Researcher: The target is an AlpA family transcriptional regulator from Acinetobacter.

Target sequence: MRKLRLTKKEVCYMLSIKADKLRKLIIEDETFPRPIKDGQNRQSPVYFDLNAIEAWWQSRLENSLNNYV

Starting nanobody, numbered sequentially along the chain: QVQLVESGGGLVQPGGSLRLSCAASGFTISDYAMIWVRQAPGKGPEWIAYIIGGSVIFRDDSTKGRFTISRDNAKNTLYLQMTSLKPEDTALYYCARVGAPSPEIDYRGPGTQVTVSS

Co-folded model of the target and the binder:
Amino acid sequence: MRKLRLTKKEVCYMLSIKADKLRKLIIEDETFPRPIKDGQNRQSPVYFDLNAIEAWWQSRLENSLNNYV
Amino acid sequence: QVQLVESGGGLVQPGGSLRLSCAASGFTISDYAMIWVRQAPGKGPEWIAYIIGGSVIFRDDSTKGRFTISRDNAKNTLYLQMTSLKPEDTALYYCARVGAPSPEIDYRGPGTQVTVSS
């Protein structure tokens, strides 16, 4: 079963990282997929597109493979 | 301290099967994304499949139909079961640990050679 949208918690689980590291990725890495708000309020939940997260992860992984000595 | 050691490679005829093992020490494999990579002579490295958070992802459908990635947490060991092997599967196969938060290979094993030839 593949979810198309992930919560922050699900992204952390998927990437094997903690919430603080996810927050740093969002803030510091402009290539990391942008969260999508489900609503117009400041406190509206955010989600991530599964395909975007996977594409980002795999692109970074492939770069690391090409550069690993 | 972190160490990955692959085994199970060898010479096999087309259509044959092999199970590769990757014994890990110095860390718990269930805490990390783990990946199988192969490198054929004269070519760059090619990831095959990774296991992260209980999910398994393959690079393409060809290997997904023939290869199975798994891990045994009690033995701290990653596996690659290969079936229906083809000459184009000939390569050095190694396992690697993927670091966080950005997915980068931080440790890999020396690899085990798989040769598929008549």

Modeller: None of these binders has been made or tested, so every structure and binding effect is a prediction.

Researcher: What is the verdict on Ile52Leu, in the binder's CDR2?

Modeller: Beneficial, by prediction, and it becomes the running best. Both side chains lie against the target's Met14, Leu15 and Trp57, so the contacts alone don't explain the gain. Leucine branches farther from the backbone, which may suit this hydrophobic patch better.

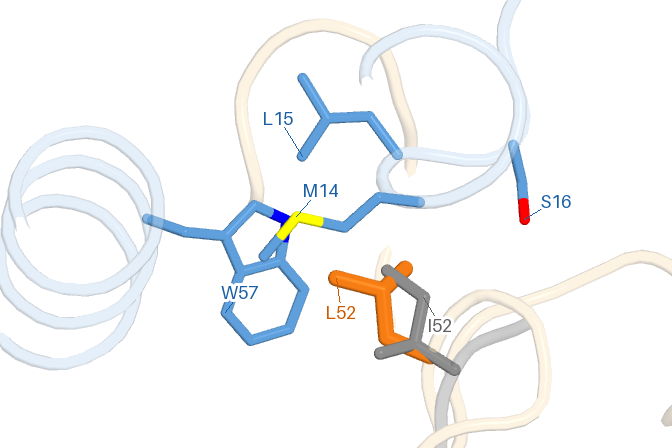
Ile52Leu beside target Met14, Leu15, Ser16 and Trp57, with the old side chain gray, the new one orange and target residues blue. In every panel, a dashed line is a polar contact in that particular model; some don't hold up in repeat predictions, and the text doesn't count them.

Researcher: Could Gly53Glu + Pro103Leu, in CDR2 and CDR3, boost binding?

Modeller: No, the pair is predicted to reduce it and is dropped. Binder Gly53 only grazes the target, whereas glutamate hydrogen-bonds to target Tyr13. Leucine keeps proline's contacts with target Trp56, Trp57 and Arg60 and adds Ile17, while the binder backbone at 102 and 103 gains hydrogen bonds to that arginine. However, binder Leu52 loses target Leu15 and Trp57. That may outweigh the gains, though neither mutation can be singled out.

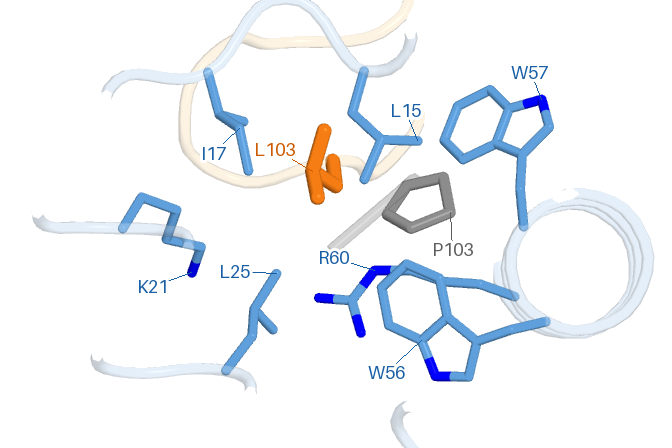
Pro103Leu among target Ile17, Trp56, Trp57 and Arg60.

Researcher: Is the CDR3 variant Pro101Ser + Pro103Ala a stronger or weaker binder than the running best?

Modeller: Stronger, as modelled, and both mutations carry forward. At 101, serine only brushes the target where proline rests on its Ile17, Lys21 and Leu25. At 103, alanine keeps target Trp57 and Arg60 and trades Trp56 for Leu61. New backbone hydrogen bonds join binder Ala100 to target Trp57 and binder Ser102 to target Arg60. Removing the rigid prolines may let the loop settle into a better shape.

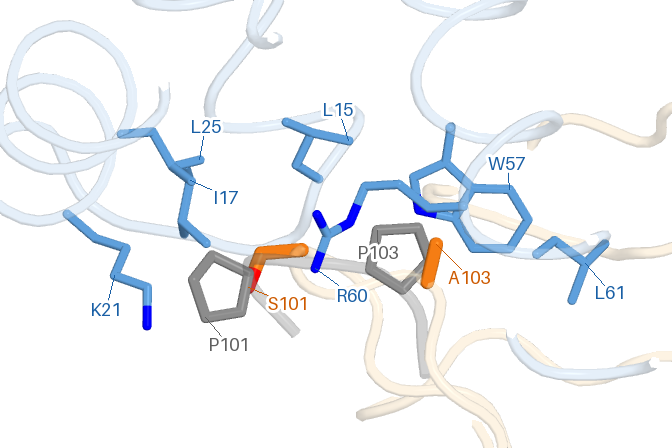
Pro101Ser + Pro103Ala near target Ile17, Lys21, Leu25, Trp57, Arg60 and Leu61.

Researcher: For the reversion Leu52Ile, which way does binding move?

Modeller: Sharply downward in the prediction, so leucine stays. In this background it touches target Met14 and Trp57, while isoleucine reaches only Trp57. As in the first step, shape seems to matter, since the two have the same size and similar hydrophobicity.

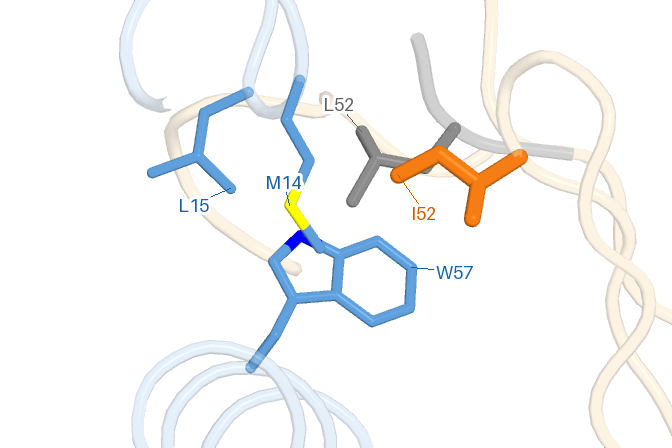
Leu52Ile beside target Met14, Leu15 and Trp57.

Researcher: Tell me plainly whether Ser101Ile helps or harms binding.

Modeller: It harms predicted binding badly. Serine sits lightly by target Leu15, Ile17, Lys21, Trp56 and Trp57, and with isoleucine the binder has no reliable placement. Although those neighbours are mostly hydrophobic, a larger, branched side chain may disturb the loop.

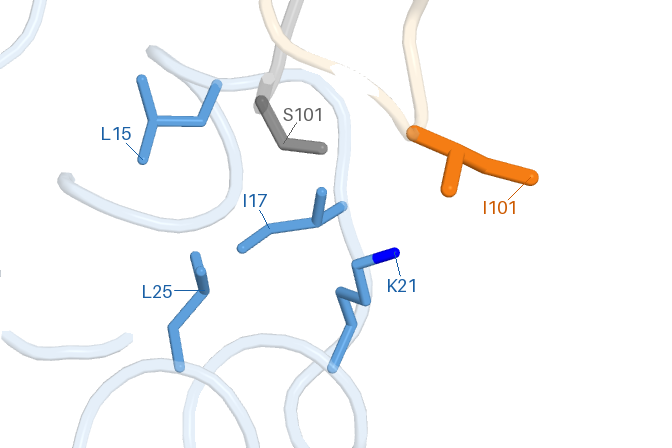
Ser101Ile laid onto the earlier design's pose, near target Leu15, Ile17, Lys21 and Leu25.

Researcher: Your verdict on Ala100Leu + Ala103Tyr, both in CDR3?

Modeller: Detrimental to computed binding, so neither is kept. Tyrosine reaches target Ile17, Lys21, Leu25 and Trp56 and retains Arg60, but gives up alanine's contacts with Trp57 and Leu61. Leucine at 100 loses the backbone hydrogen bond to target Trp57 and finds no lasting partner. Binder Ile105 gains packing against target Ser64, while binder Val98 loses target Leu61. The added bulk may shift the loop, but the mutations' effects can't be separated.

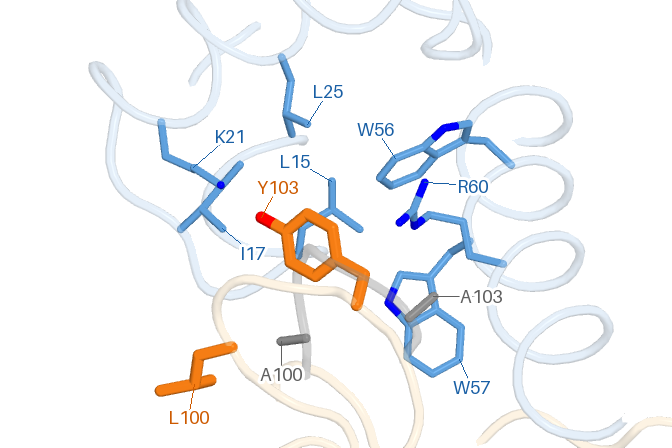
Ala100Leu + Ala103Tyr among target Ile17, Lys21, Leu25, Trp56, Trp57 and Arg60.

Researcher: Could Ile105Pro, later in CDR3, strengthen binding?

Modeller: No, it is expected to weaken it greatly. Isoleucine nestles against target Leu61, Leu65 and Tyr68, and its backbone hydrogen-bonds to target Ser64. The proline variant has no trustworthy bound arrangement. Proline has less reach and no backbone NH, so both packing and hydrogen bonding could suffer.

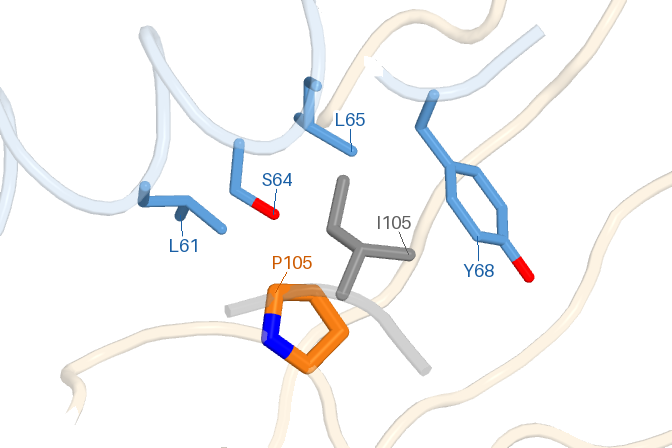
Ile105Pro beside target Leu61, Ser64, Leu65 and Tyr68.

Researcher: Is Ile105His stronger or weaker than the running best?

Modeller: Much weaker, by prediction, and its position on the target is uncertain. Histidine keeps an ordinary backbone but offers a polar ring to target Leu61, Leu65 and Tyr68. Taken with proline, this suggests that isoleucine's hydrophobic shape matters, and it stays.

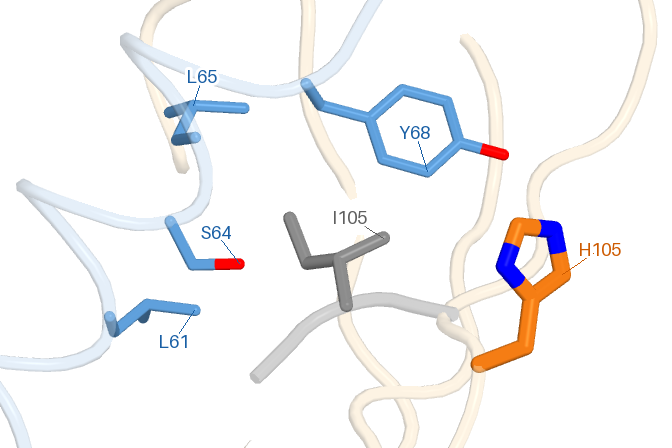
Ile105His laid onto the earlier design's pose, beside target Leu61, Ser64, Leu65 and Tyr68.

Researcher: For the neighbouring Asp106Trp, what is the direction of any change?

Modeller: Steeply downward for modelled binding. Aspartate only skims target Tyr68, yet tryptophan leaves no convincing complex. Such a faint contact doesn't explain the loss; the large ring may upset the end of CDR3.

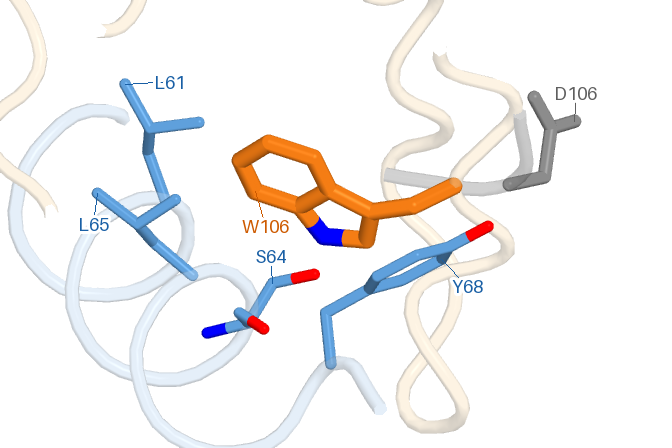
Asp106Trp laid onto the earlier design's pose, near target Leu61, Ser64, Leu65 and Tyr68.

Researcher: Plainly, does Ala100Val help or harm?

Modeller: It harms predicted binding and is set aside. Valine retains alanine's backbone hydrogen bond to target Trp57 and adds contact with target Ser16, so the contacts don't account for the decline. Branching next to the backbone might strain the loop.

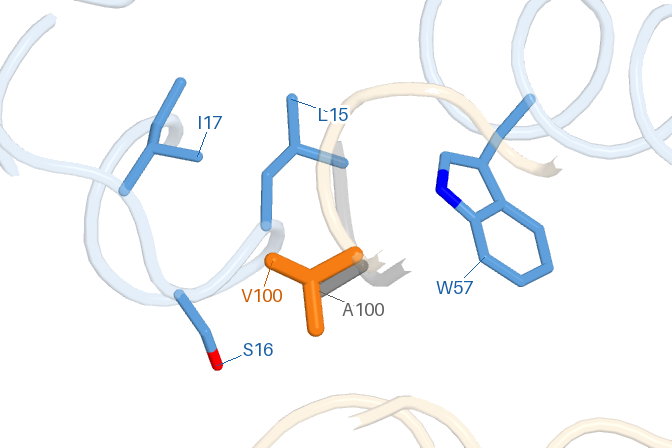
Ala100Val near target Leu15, Ser16, Ile17 and Trp57.

Researcher: And the verdict on Val98Ala, early in CDR3?

Modeller: Neutral in the prediction, and the running best keeps valine. It leans on target Trp57 and Leu61, whereas alanine makes no consistent contact, so that packing appears dispensable.

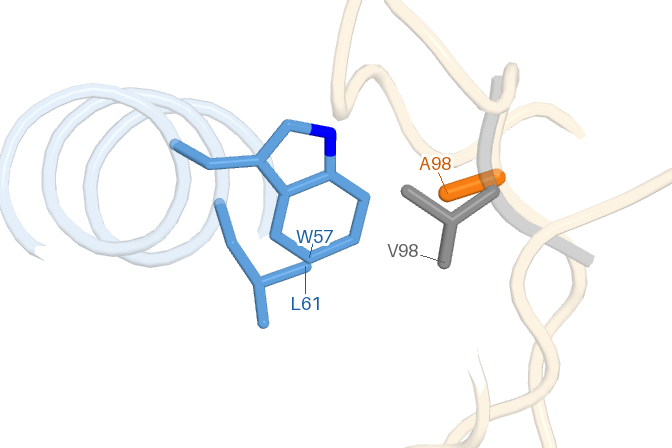
Val98Ala beside target Trp57 and Leu61.

Researcher: Could Ala33Trp, in CDR1, boost binding?

Modeller: No, computed binding falls a long way. Alanine sits against target Trp57, and the variant cannot be placed with confidence. There is probably too little room for another bulky ring.

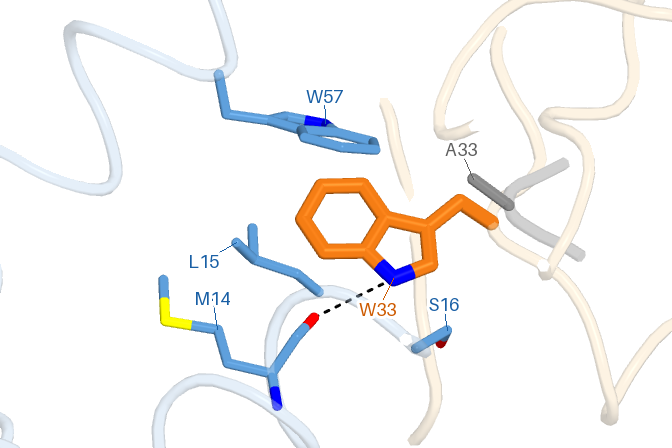
Ala33Trp near target Met14, Leu15, Ser16 and Trp57.

Researcher: Is Ile57Thr + Glu104Ile a stronger or weaker binder than the running best?

Modeller: Neither: it is predicted to be about on par and isn't adopted. In the binder's CDR2, Ile57 grazes target Glu54 and Gln58, and threonine grazes only the latter. In CDR3, Glu104 forms a salt bridge with target Arg60, while isoleucine merely brushes target Arg60 and Ser64. The bridge may be worth little, or the mutations may offset each other.

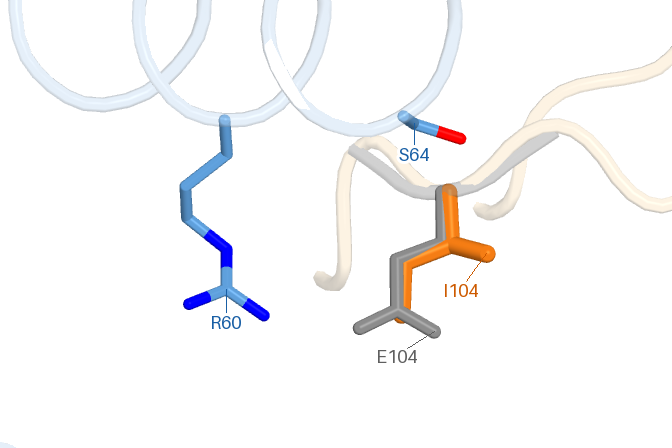
Glu104Ile beside target Arg60 and Ser64.

Researcher: Which way does binding go with Leu52Phe + Asp106Met?

Modeller: Far downward, as modelled, so both are discarded. Leucine's contacts with target Met14 and Trp57, and aspartate's light touch on target Tyr68, give way to a complex too uncertain to interpret. Phenylalanine may be too bulky, or the loop may need aspartate; this step can't tell which.

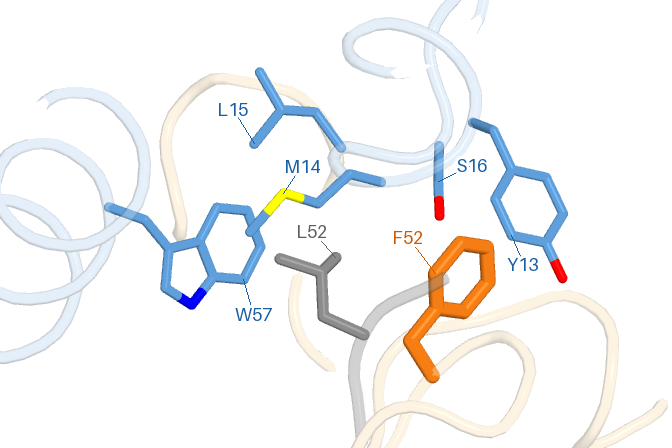
Leu52Phe near target Tyr13, Met14, Leu15, Ser16 and Trp57.

Researcher: Tell me whether Ala100Pro helps or harms.

Modeller: It helps predicted binding and joins the running best. Proline preserves the backbone hydrogen bond to target Trp57 and adds packing against target Leu15 and Ser16. Valine also reaches that serine without benefit, so the gain may come from the leucine contact or from the ring holding the loop in a suitable shape.

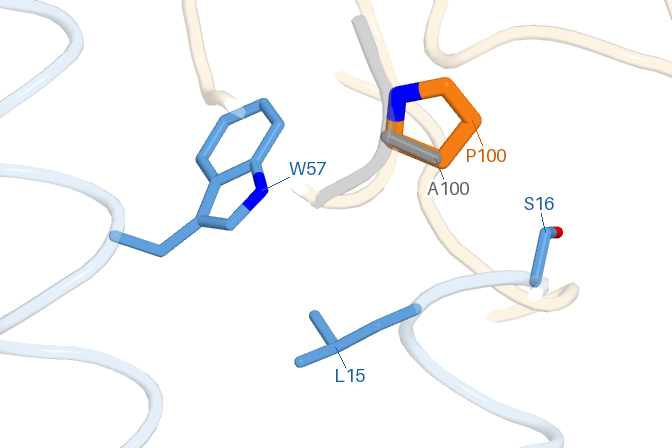
Ala100Pro beside target Leu15, Ser16 and Trp57.

Researcher: What is the verdict on Ala103Arg?

Modeller: Strongly detrimental, by prediction, so alanine remains. It tucks against target Trp57 and Arg60, while the arginine variant has no dependable placement. A long, positive side chain could crowd this spot and repel the target's arginine.

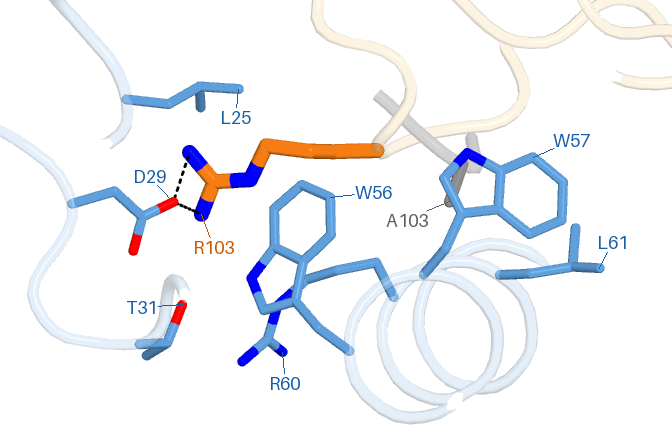
Ala103Arg among target Trp56, Trp57, Arg60 and Leu61.

Researcher: Could Ser101Pro + Ser102Thr improve binding?

Modeller: No, a large drop is predicted, and the running best stands. Threonine keeps the backbone hydrogen bond to target Arg60, and proline replaces serine's glancing contacts with packing against target Lys21 and Leu25. But binder Pro100 loses target Leu15 and its hydrogen bond to target Trp57, and binder Val98 loses target Leu61. The loop appears to be displaced.

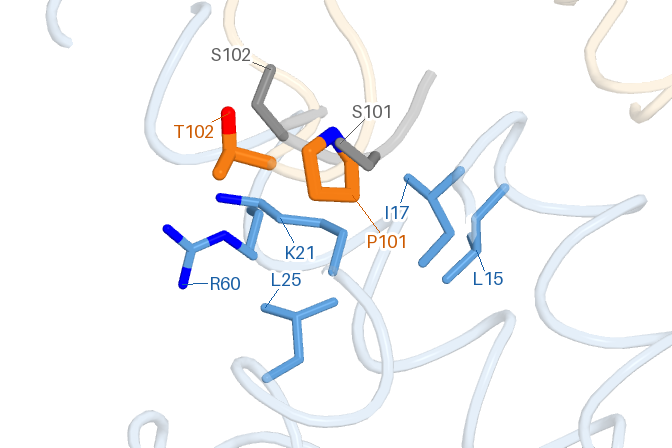
Ser101Pro + Ser102Thr near target Leu15, Ile17, Lys21, Leu25 and Arg60.

Researcher: Is Ser101Pro alone stronger or weaker than the running best?

Modeller: Far weaker, as computed, so serine stays. Proline rests on target Lys21, which serine only skims, and the same contacts disappear from binder Pro100 and Val98. Proline at 101 is therefore enough to cause those losses without threonine, probably by restricting the backbone.

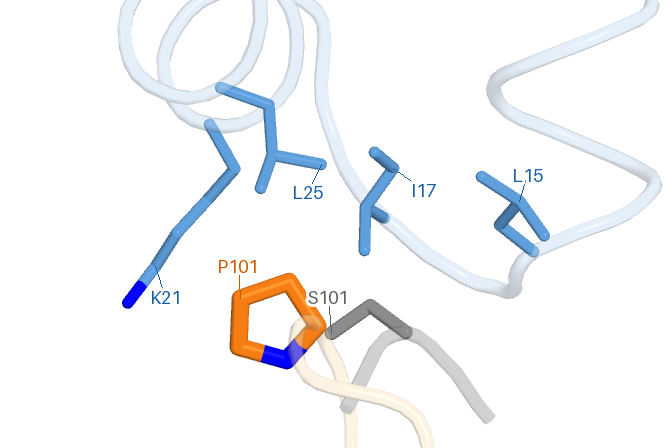
Ser101Pro near target Leu15, Ile17, Lys21 and Leu25.

Researcher: Which design is best overall?

Modeller: The one carrying Ile52Leu + Ala100Pro + Pro101Ser + Pro103Ala. It is predicted to bind far better than the start, with moderate confidence in its interface.

Final sequence: QVQLVESGGGLVQPGGSLRLSCAASGFTISDYAMIWVRQAPGKGPEWIAYILGGSVIFRDDSTKGRFTISRDNAKNTLYLQMTSLKPEDTALYYCARVGPSSAEIDYRGPGTQVTVSS

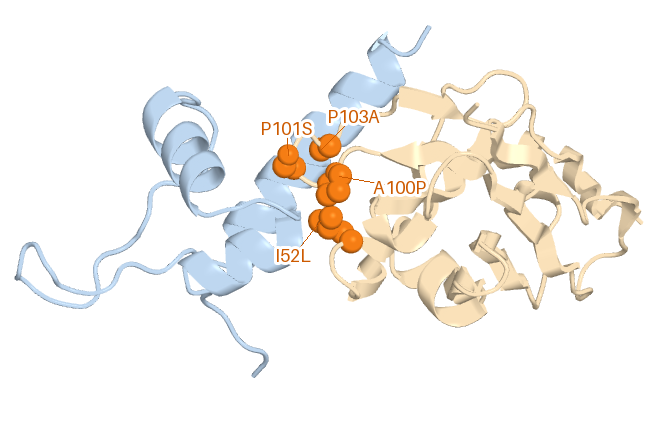
The whole final complex, with the target pale blue, the binder pale orange and side chains that differ from the start as orange spheres.

Researcher: What does this target want from a binder?

Modeller: The predictions favor close hydrophobic cover of the target's helical face at Trp57, Leu61 and Leu65, edged with hydrogen bonds. Binder Ile35, Val37, Pro45, Trp47 and Tyr50 supply much of that cover, with the last two hydrogen-bonding to target Glu62 and Gln58 respectively, though no step varies them.

Among the binder positions that do vary, the predictions favor leucine at 52 against target Met14 and Trp57, isoleucine at 105 against target Leu61, Leu65 and Tyr68, and small alanines at 33 and 103. They favor proline at 100 followed by serine at 101, in a loop whose backbone hydrogen-bonds to target Trp57 and Arg60. Binder Val98 looks more tolerant, as may Glu104.

They argue against bulk at binder position 33, arginine at 103, proline or isoleucine at 101, proline or histidine at 105, and tryptophan at 106. Reaching toward target Ile17, Lys21 and Leu25 brings no predicted gain in these variants, where it comes with lost contacts around target Trp57.